A glutamate on a helix lies in the midst of this antibody's binding site, ringed by aromatic and aliphatic side chains from the heavy chain. It belongs to the target, the putative 6-pyruvoyl tetrahydrobiopterin synthase of Caenorhabditis elegans.

Target sequence: MFRMPIVTMERVDSFSAAHRLHSEKLSDAENKETFGKCNNSNGHGHNYVWKVKLRGEVDPTSGMVYDLAKLKKEMSLVLDTVDHRNLDKDVEFFKTTVSTSENVAIYMFEKLKSVMSNPSVLYKVTIEETPKNIFTYKGC

Starting antibody Fv: VH: QVQLVQSGAEVKKPGASVKVSCKASGYTFSKRHTHWVRQAPGQGLEWMGYIFPYLGITKYNEKFKGKATMTSDTSASTAYMELSSLRSDDTAVYYCARNLGGSFSMAYWGQGTTVTVSS VL: DIVMTQSPSTLSASVGDRVTITCKASQSISSYLAWYQQKPGKAPKLLISDASSLQSGVPSRFSGSGSGTEFTLTISSLQPDDFATYFCQQTVSSPFTFGQGTKLEIK

Folding the sequences together gives this model.
């Protein structure tokens, strides 16, 4: 039995969302000290870039690690939960958890993993909050 | 060391419900998937689903939707599975398990909880 | 659902024998396959992940091979502790289905 090569592939998409960095575990003074301007009660927004990297064995019949059309649809299911939304108000997880880009990366990874037809190939999610602020999560 | 300790055996009548618990130790419970697997007497293993507590995400084997409800209490590091409207063919051993970090291979198992449904 | 079929269902062997258990998937699962050992009244024990990766603490007489649709678990020299039931499981997609099991009995 001959193993097929391992290949990585990546699909990139984006979404726009509003949020506030605020912890219910901190006082108002502590929140201002910890999060600074990001604690403004009116919130602020980002144009996030979401990069999904898959890694797996090439299928000998199809020649693919994963069907890109299927990945696009599955990623759209996750994007529908965050795009043009307020993370803290519209996403159940973020109603009680600070919507840091670290937590956004975890959310996007695990949410995608839950809807993929083959979640075993999900290798890494990258969230770019800005071109300079980049966060990566590979699962546990 | 990773450990999963389940609640004790249950004897129930048809139509009742049961809630099995699985207490985790030795790892960050909320950031790992906890799976449930059933084994009817003399039978093989059936994957029932998982919960990822940090996000509250559940995934069910379609066969067990409506029968099983998976929840967790992160403050107690405990996963729960409730079986409703019990029938005699729900008699089985129910295991909780945790997979490896990069694979859905079940590396750690609870000792199992026997649920017996008899009239 | 991906159906996992093991053969044989029952295997009789003696201490010292080399034994091979086969697992077949109804569609390609690449290398996403696990092997488990289960003794009566006990939880399953993971032996091998990803078709061939031996778990820590599992004796080196156990090995796994295969990719795509056909996989084997091999015990190079059977020991008394190895008489148990063995299950394969595909770990590629939900529901993460198991094979029906292979009971390894003393001859």
């Amino acid at each position: 039995m001959f193993r097929m090569p391992i290949v990585t592939m990546e699909r990139v998409d984006s979404f726009s969302a509003a949020h506030r960095l605020h912890s219910e575990k901190l006082s108002d003074a502590e929140n201002k000290e910890t999060f600074g301007k990001c604690n403004n009660s009116n919130g602020h927004g980002h144009n996030y870039v979401w990069k999904v990297k898959l890694r797996g064995e090439v299928d000998p019949t199809s020649g693919m690690v994963y069907d890109l059309a299927k990945l696009k649809k599955e990623m759209s299911l996750v994007l529908d939960t965050v795009d043009h939304r307020n993370l803290d108000k519209d996403v159940e997880f973020f109603k009680t958890t600070v919507s840091t880009s670290e937590n956004v990366a975890i959310y996007m990874f695990e949410k995608l993993k839950s809807v993929m037809s083959n979640p075993s190939v999900l290798y890494k999610v990258t969230i770019e909050e800005t071109p300079k602020n980049i966060f990566t999560y590979k699962g546990c | 060391q990773v450990q999963l300790v389940q609640s004790g055996a249950e004897v129930k009548k048809p139509g009742a419900s049961v809630k099995v618990s699985c207490k985790a130790s030795g790892y960050t419970f909320s950031k790992r998937h906890t799976h449930w697997v059933r084994q009817a007497p003399g039978q093989g293993l059936e994957w029932m689903g998982y919960i990822f507590p940090y996000l509250g995400i559940t995934k069910y084997n379609e066969k067990f939707k409506g029968k099983a409800t998976m929840t967790s209490d992160t403050s107690a590091s405990t996963a729960y599975m409730e079986l409703s409207s019990l029938r005699s063919d729900d008699t089985a051993v129910y295991y909780c398990a945790r997979n490896l970090g990069g694979s859905f291979s079940m590396a750690y198992w609870g000792q199992g909880t026997t649920v017996t449904v008899s009239s | 659902d991906i159906v996992m079929t093991q053969s044989p269902s029952t295997l009789s062997a003696s201490v010292g024998d080399r034994v091979t258990i086969t697992c077949k998937a109804s569609q390609s699962i690449s290398s996403y396959l696990a092997w488990y050992q289960q003794k009566p009244g006990k939880a399953p024990k993971l032996l091998i992940s990803d078709a061939s990766s031996l778990q820590s603490g599992v004796p080196s007489r156990f090995s796994g091979s295969g990719s795509g649709t056909e996989f084997t678990l091999t015990i190079s020299s059977l020991q008394p502790d190895d008489f148990a039931t063995y299950f394969c499981q595909q770990t590629v997609s939900s529901p993460f289905t198991f094979g029906q099991g292979t009971k390894l009995e003393i001859k």

All structures and outcomes here are computed predictions rather than measurements, and real binding may differ. Numbering is sequential along each chain; binder residues are marked VH or VL, and unmarked residues are the target's.

The glutamate, E110, hydrogen-bonds to VH H33 and lies against VH F52, VH L55 and VH I57 of CDR-H2. The heavy chain also reaches the terminal C140. The light chain covers N118, S120 and V121, along with a charged patch formed by R3, E57 and D59. Each variant is compared with its parent, the best design up to that point.

VL Y32H replaces a CDR-L1 tyrosine that rests on S120 and V121. In short, binding is predicted to be far worse. The variant has no dependable modelled position on the target. Histidine is smaller and more polar than tyrosine, and may cover this surface poorly.

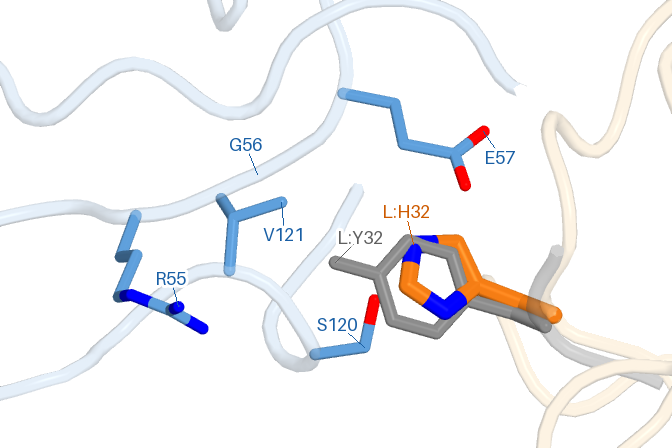
VL Y32H near R55, E57, S120 and V121, with the old side chain gray, the new one orange and target residues blue. In every panel, a dashed line is a polar contact in that particular model; some don't hold up in repeat predictions, and the text doesn't count them.

VL S31K alters the neighboring serine, which hydrogen-bonds to R3 and E57. There is reason to expect much weaker binding. No reliable pose emerges. Lysine could in principle pair with E57, but its length and its repulsion from R3 may outweigh that attraction.

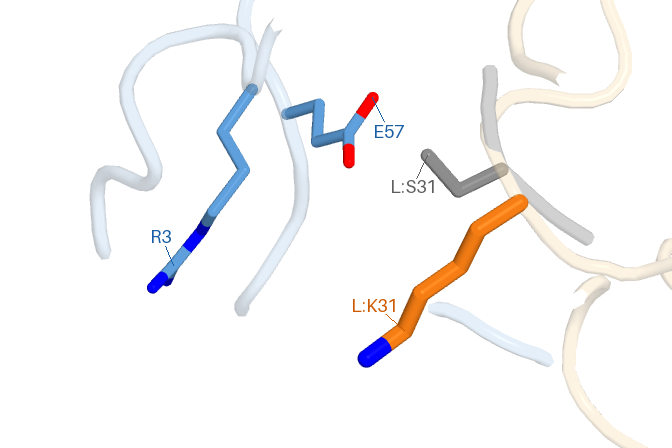
VL S31K beside R3 and E57.

VH L55Y changes a CDR-H2 leucine nestled against F93, Y107 and E110. This variant is predicted to be a far weaker binder than the parent. Its placement is uncertain, perhaps because a long, rigid ring cannot fit the space that leucine fills.

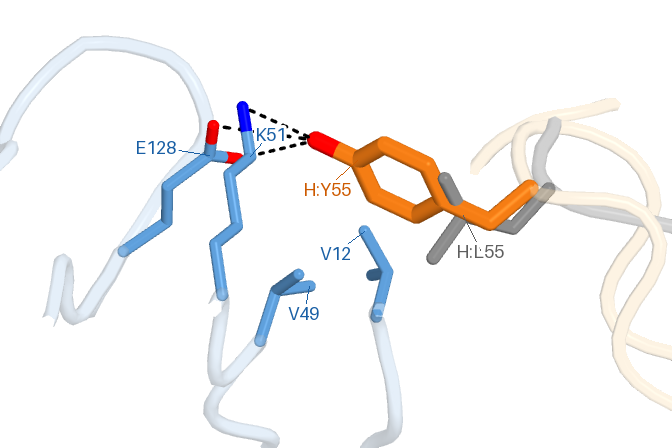
VH L55Y near V12, V49, K51 and E128, with the parent overlaid on the variant's pose.

VH G101E adds a side chain to a CDR-H3 glycine that only grazes C140. If the binder takes on this substitution, its engagement with the target is expected to improve. The glutamate lies against C140, while VL S31 loses its hydrogen bond to R3. Added surface against the target's terminus plausibly explains the gain, and this variant becomes the parent.

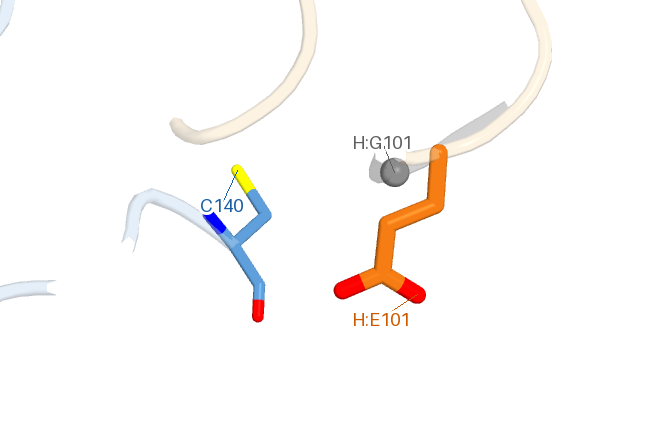
VH G101E beside C140.

VH K31W and VH E101W put tryptophans in CDR-H1 and CDR-H3, at positions that both contact C140. Taken together, they appear to disfavor binding strongly in the prediction. The complex cannot be placed with confidence. The bulky rings may crowd the terminus, though neither can be blamed individually.

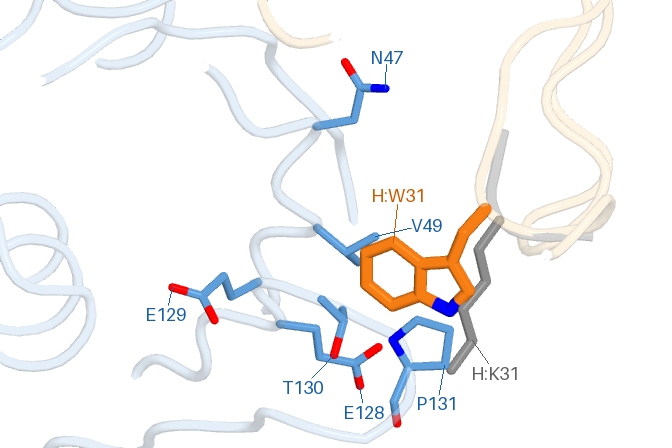
VH K31W near N47, V49 and E128 to P131, with the parent overlaid on the variant's pose.

VH Y54G removes a CDR-H2 tyrosine that leans on F93 and I106 and hydrogen-bonds to N103. The prediction, in brief, is far worse binding. No trustworthy pose remains. Glycine offers neither a nonpolar face nor a hydroxyl, and it may also loosen the loop.

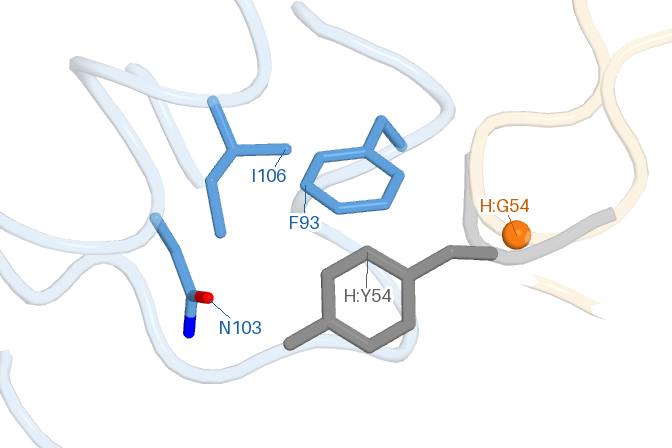
VH Y54G with F93, N103 and I106.

VL S31K is now made in the parent carrying VH E101, where the serine hydrogen-bonds only to E57. Binding can be expected to weaken greatly. The pose is again unresolved, suggesting that a long cation suits this position poorly in either background.

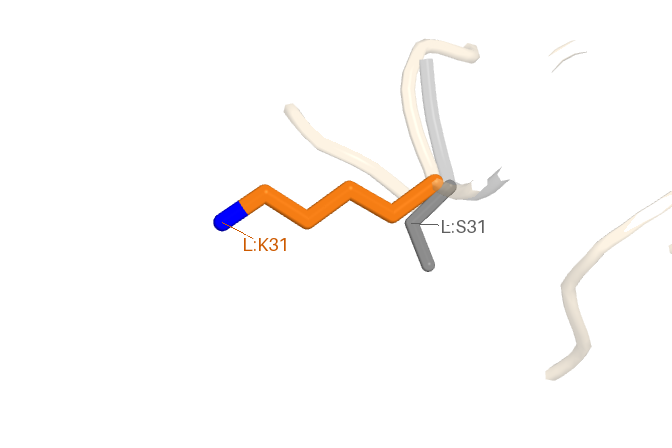
VL S31K with the parent overlaid on the variant's pose and no target residue near enough to draw.

VH F104Y adds a hydroxyl to the CDR-H3 ring that sits on K113 and P119. The variant is modelled as probably a weaker binder than the parent. Tyrosine keeps those contacts, and packing is added elsewhere, at I106, N103 and R3. The contacts therefore do not explain the result; a cost for burying the hydroxyl is one possibility.

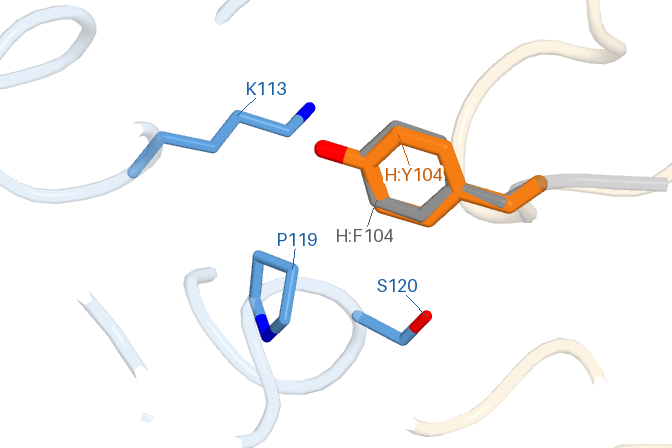
VH F104Y with K113, P119 and S120.

VL D50Y replaces a CDR-L2 aspartate that, in this parent, hardly reaches R3. With this substitution, engagement is predicted to be slightly enhanced. The tyrosine lies along R3, makes a backbone hydrogen bond to it and also hydrogen-bonds to E57. VL S30 gains a bond to E57, but VL S28 loses its bond to D59, which may limit the benefit. The substitution is carried forward.

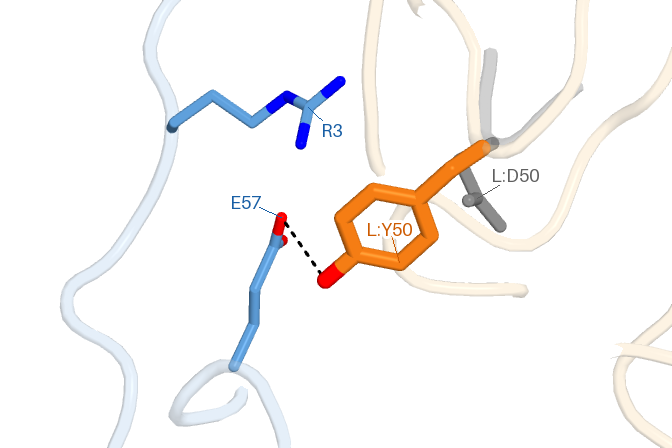
VL D50Y beside R3 and E57.

VH K31V and VL S31N change a lysine that now just brushes C140 and the serine bonded to E57. As a pair, they appear neutral for predicted binding. Valine settles against C140 as VH E101 loses that contact, and VL Y32 gains N118. Asparagine only skims R3 and E57, while VL S30 loses its bond to E57 and VL Y50 its backbone bond to R3. Gains and losses may cancel, and the parent stays.

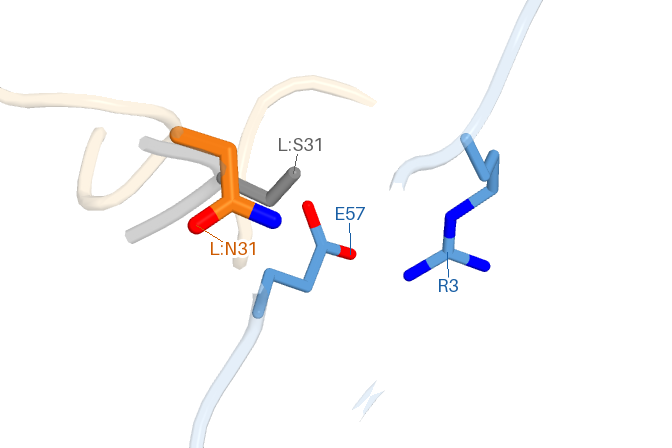
VL S31N beside R3 and E57.

VH F52K and VH G102I replace the CDR-H2 ring lying on E110 and a CDR-H3 glycine at the fringe of C140. In short, much worse binding is predicted. The variant finds no convincing pose. Lysine's charge may be a poor exchange for a packing surface, even beside a glutamate, or the loop may not accept a branched residue in place of glycine.

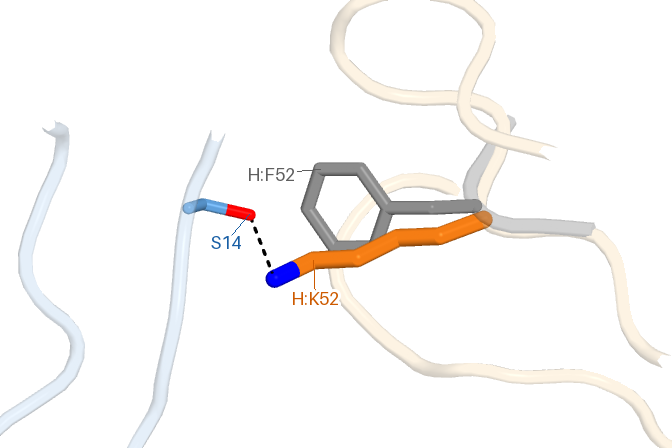
VH F52K near S14, with the parent overlaid on the variant's pose.

VH Y50E, VH F104N and VL A51E come together. The tyrosine lightly touches K113 and S114, the phenylalanine covers K113 and P119, and the alanine grazes R3. There is reason to expect weaker binding. VH E50 makes no lasting contact, VH N104 hydrogen-bonds to S120, VL E51 forms a salt bridge with R3, and VL S67 meets M1. The new polar bonds may fail to repay the lost aromatic packing.

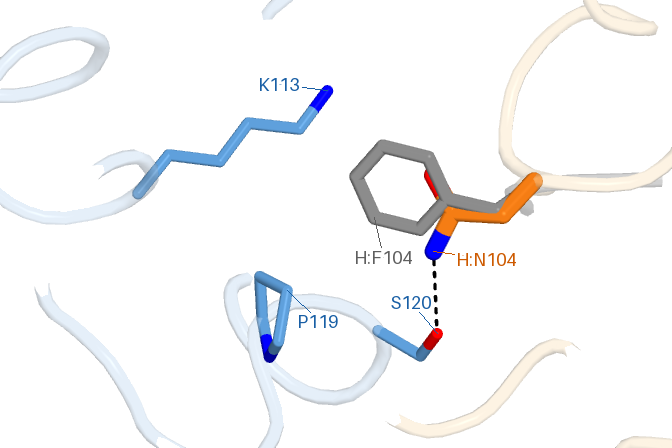
VH F104N with K113, P119 and S120.

VL Y32L puts an aliphatic side chain in place of the ring on S120 and V121. This variant is computed to bind far more weakly than the parent. Leucine keeps S120 but misses V121. VL S30 and VL Y50 lose their bonds to E57 and VH I57 leaves K111, although VL S31 gains a backbone bond to E57. Together with the histidine result, this suggests that tyrosine's full reach matters.

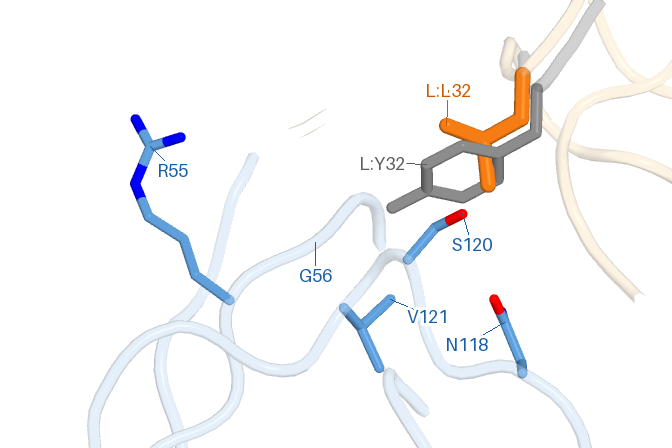
VL Y32L with R55, G56, N118, S120 and V121.

VL S93H enlarges a CDR-L3 serine in marginal contact with S117 and P119. If the binder adopts it, engagement is expected to suffer. Histidine hydrogen-bonds to the S117 backbone and rests on N118, and further packing appears at C140, S120 and M1. VL S30 loses its bond to E57, but the contacts give no clear explanation for the decline.

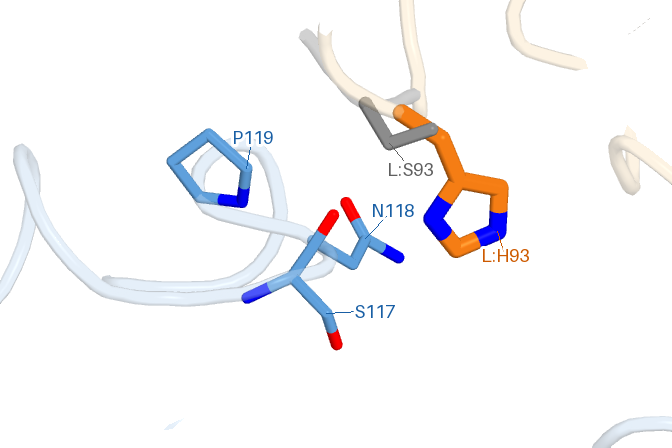
VL S93H with S117, N118 and P119.

VH R32Y, VL Y50D and VL S52T change a CDR-H1 arginine on C140, the tyrosine spanning R3 and E57, and a CDR-L2 serine bonded to R3. Taken together, they are predicted to favor binding. VH Y32 keeps the C140 contact, VL T52 keeps the R3 bond, and VH N99 gains a hydrogen bond to the C140 backbone. The restored VL D50 scarcely meets R3, and VL S30 releases E57. A better fit around the terminus may outweigh these losses, though no substitution is isolated. All three pass into the new parent.

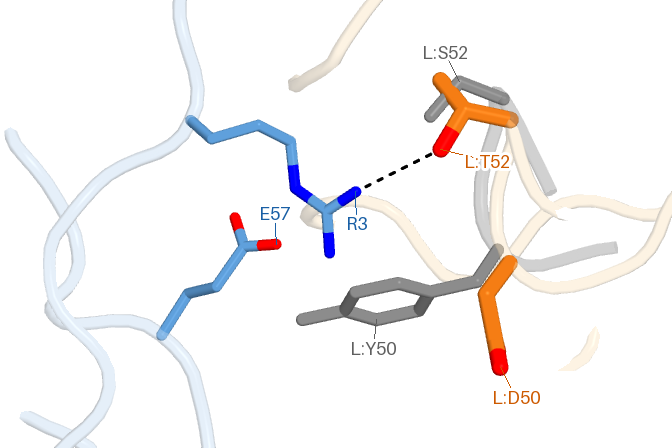
VL Y50D and VL S52T beside R3 and E57.

VH H33R and VL V92K replace the CDR-H1 histidine that bonds to E110 and touches K113, and the CDR-L3 valine on N118. The prediction, put briefly, is far worse binding. No pose is well supported. Arginine may be too long for the histidine's niche or be repelled by K113, but the lysine could also contribute.

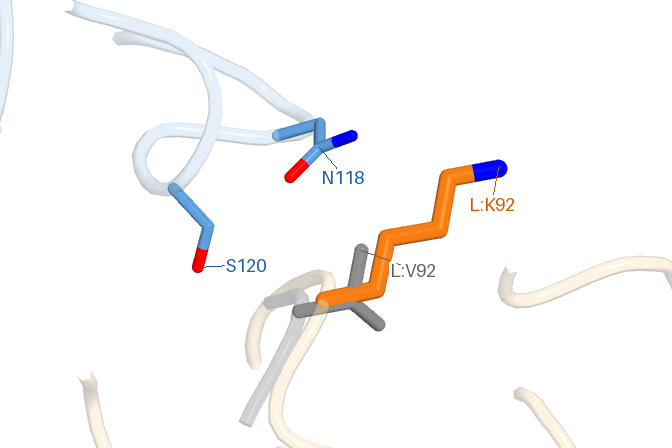
VL V92K with N118 and S120.

VH I57L and VL S28R alter an isoleucine against E110 and K111 and a CDR-L1 serine now barely within reach of D59. There are grounds to expect stronger binding. Leucine keeps the helix contacts and extends to S114, although VH L55 loses contact with I106. Arginine forms a salt bridge with D59 and lies against P60. Better shape, charge pairing or both could be responsible, and both substitutions are retained.

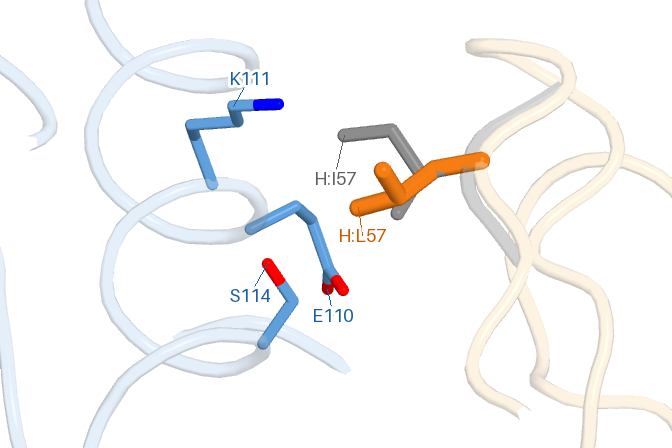
VH I57L with E110, K111 and S114.

VH F52V and VL V92K change the ring now touching I106 and E110 and the valine on N118. The variant is predicted to bind about as well as the parent, which is kept. VH V52 holds E110 while VH L55 takes over I106. VL K92 stays on N118 and adds a backbone hydrogen bond to S120, perhaps offsetting VL Y32's loss of V121 and VL T52's loss of R3. Tolerance of lysine here hints that VH H33R drove the earlier decline, though the backgrounds differ.

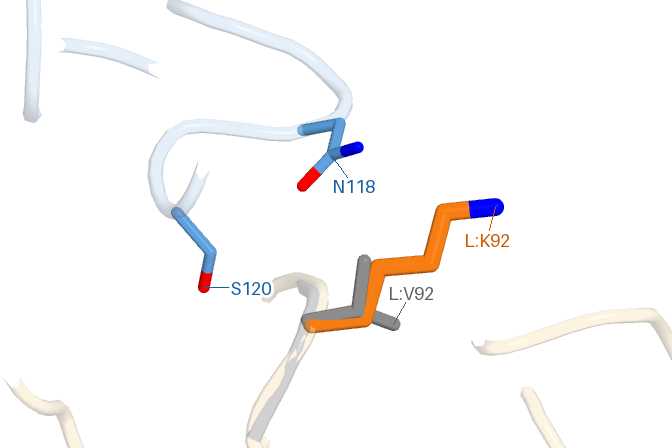
VL V92K beside N118 and S120.

VH Y54A, VH L57V and VL R28S shorten the tyrosine on F93, N103 and I106, the leucine on E110, K111 and S114, and the arginine on D59 and P60. With these substitutions, engagement is expected to be severely impaired. Alanine only grazes F93, valine retains just K111, and serine hardly reaches D59. New backbone bonds elsewhere, to F2 and S120, apparently cannot replace the lost packing and salt bridge. The result agrees with VH Y54G, although the blame cannot be apportioned.

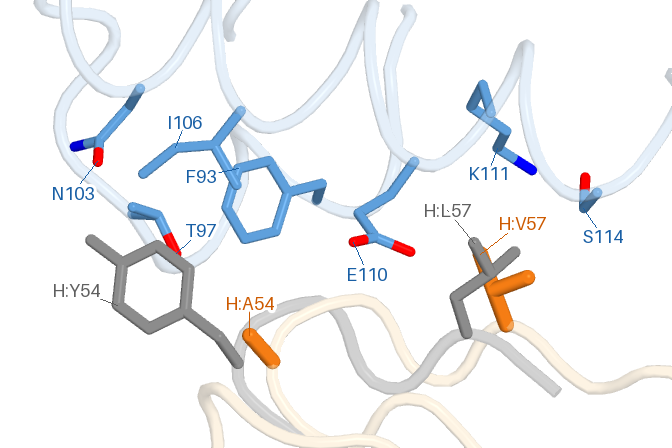
VH Y54A and VH L57V with F93, N103, I106, E110, K111 and S114.

The best design overall carries VH R32Y, VH I57L, VH G101E, VL S28R and VL S52T, with VL position 50 back at its original aspartate. It is predicted to bind far better than the starting design, and its interface is modelled with confidence.

Final sequence: VH: QVQLVQSGAEVKKPGASVKVSCKASGYTFSKYHTHWVRQAPGQGLEWMGYIFPYLGLTKYNEKFKGKATMTSDTSASTAYMELSSLRSDDTAVYYCARNLEGSFSMAYWGQGTTVTVSS VL: DIVMTQSPSTLSASVGDRVTITCKASQRISSYLAWYQQKPGKAPKLLISDATSLQSGVPSRFSGSGSGTEFTLTISSLQPDDFATYFCQQTVSSPFTFGQGTKLEIK

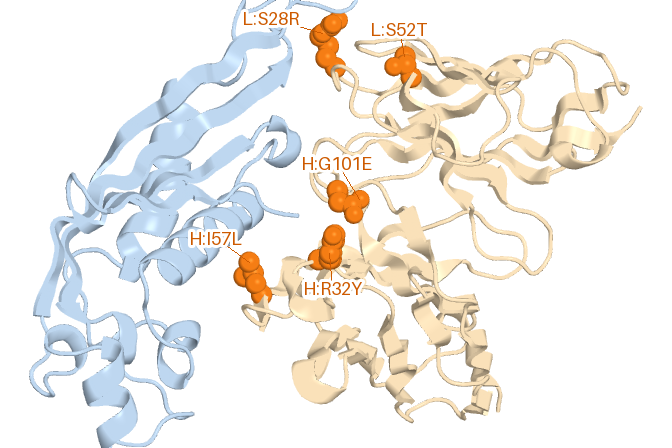
The whole final complex, with the target pale blue, the binder pale orange and side chains that differ from the start as orange spheres.

The predictions favor a binder that fits closely along the E110 helix: tyrosine at VH 54 for F93, N103 and I106, leucines at VH 55 and VH 57, and probably histidine at VH 33. On the stretch from K113 to V121 they favor aromatic cover, with tyrosine at VL 32 and, less firmly, phenylalanine at VH 104. Near C140, glutamate is preferred to glycine at VH 101. The charged patch suits a small polar residue at VL 31. Arginine at VL 28 facing D59, threonine at VL 52 facing R3 and tyrosine at VH 32 facing C140 each belong to favorable combinations.

The predictions disfavor shrinking VH Y54 or VL Y32, placing tyrosine at VH 55 or lysine at VL 31, and putting paired tryptophans beside C140. Added hydrogen bonds and salt bridges do not by themselves ensure better predicted binding, and they seem most useful when the existing aromatic packing is preserved.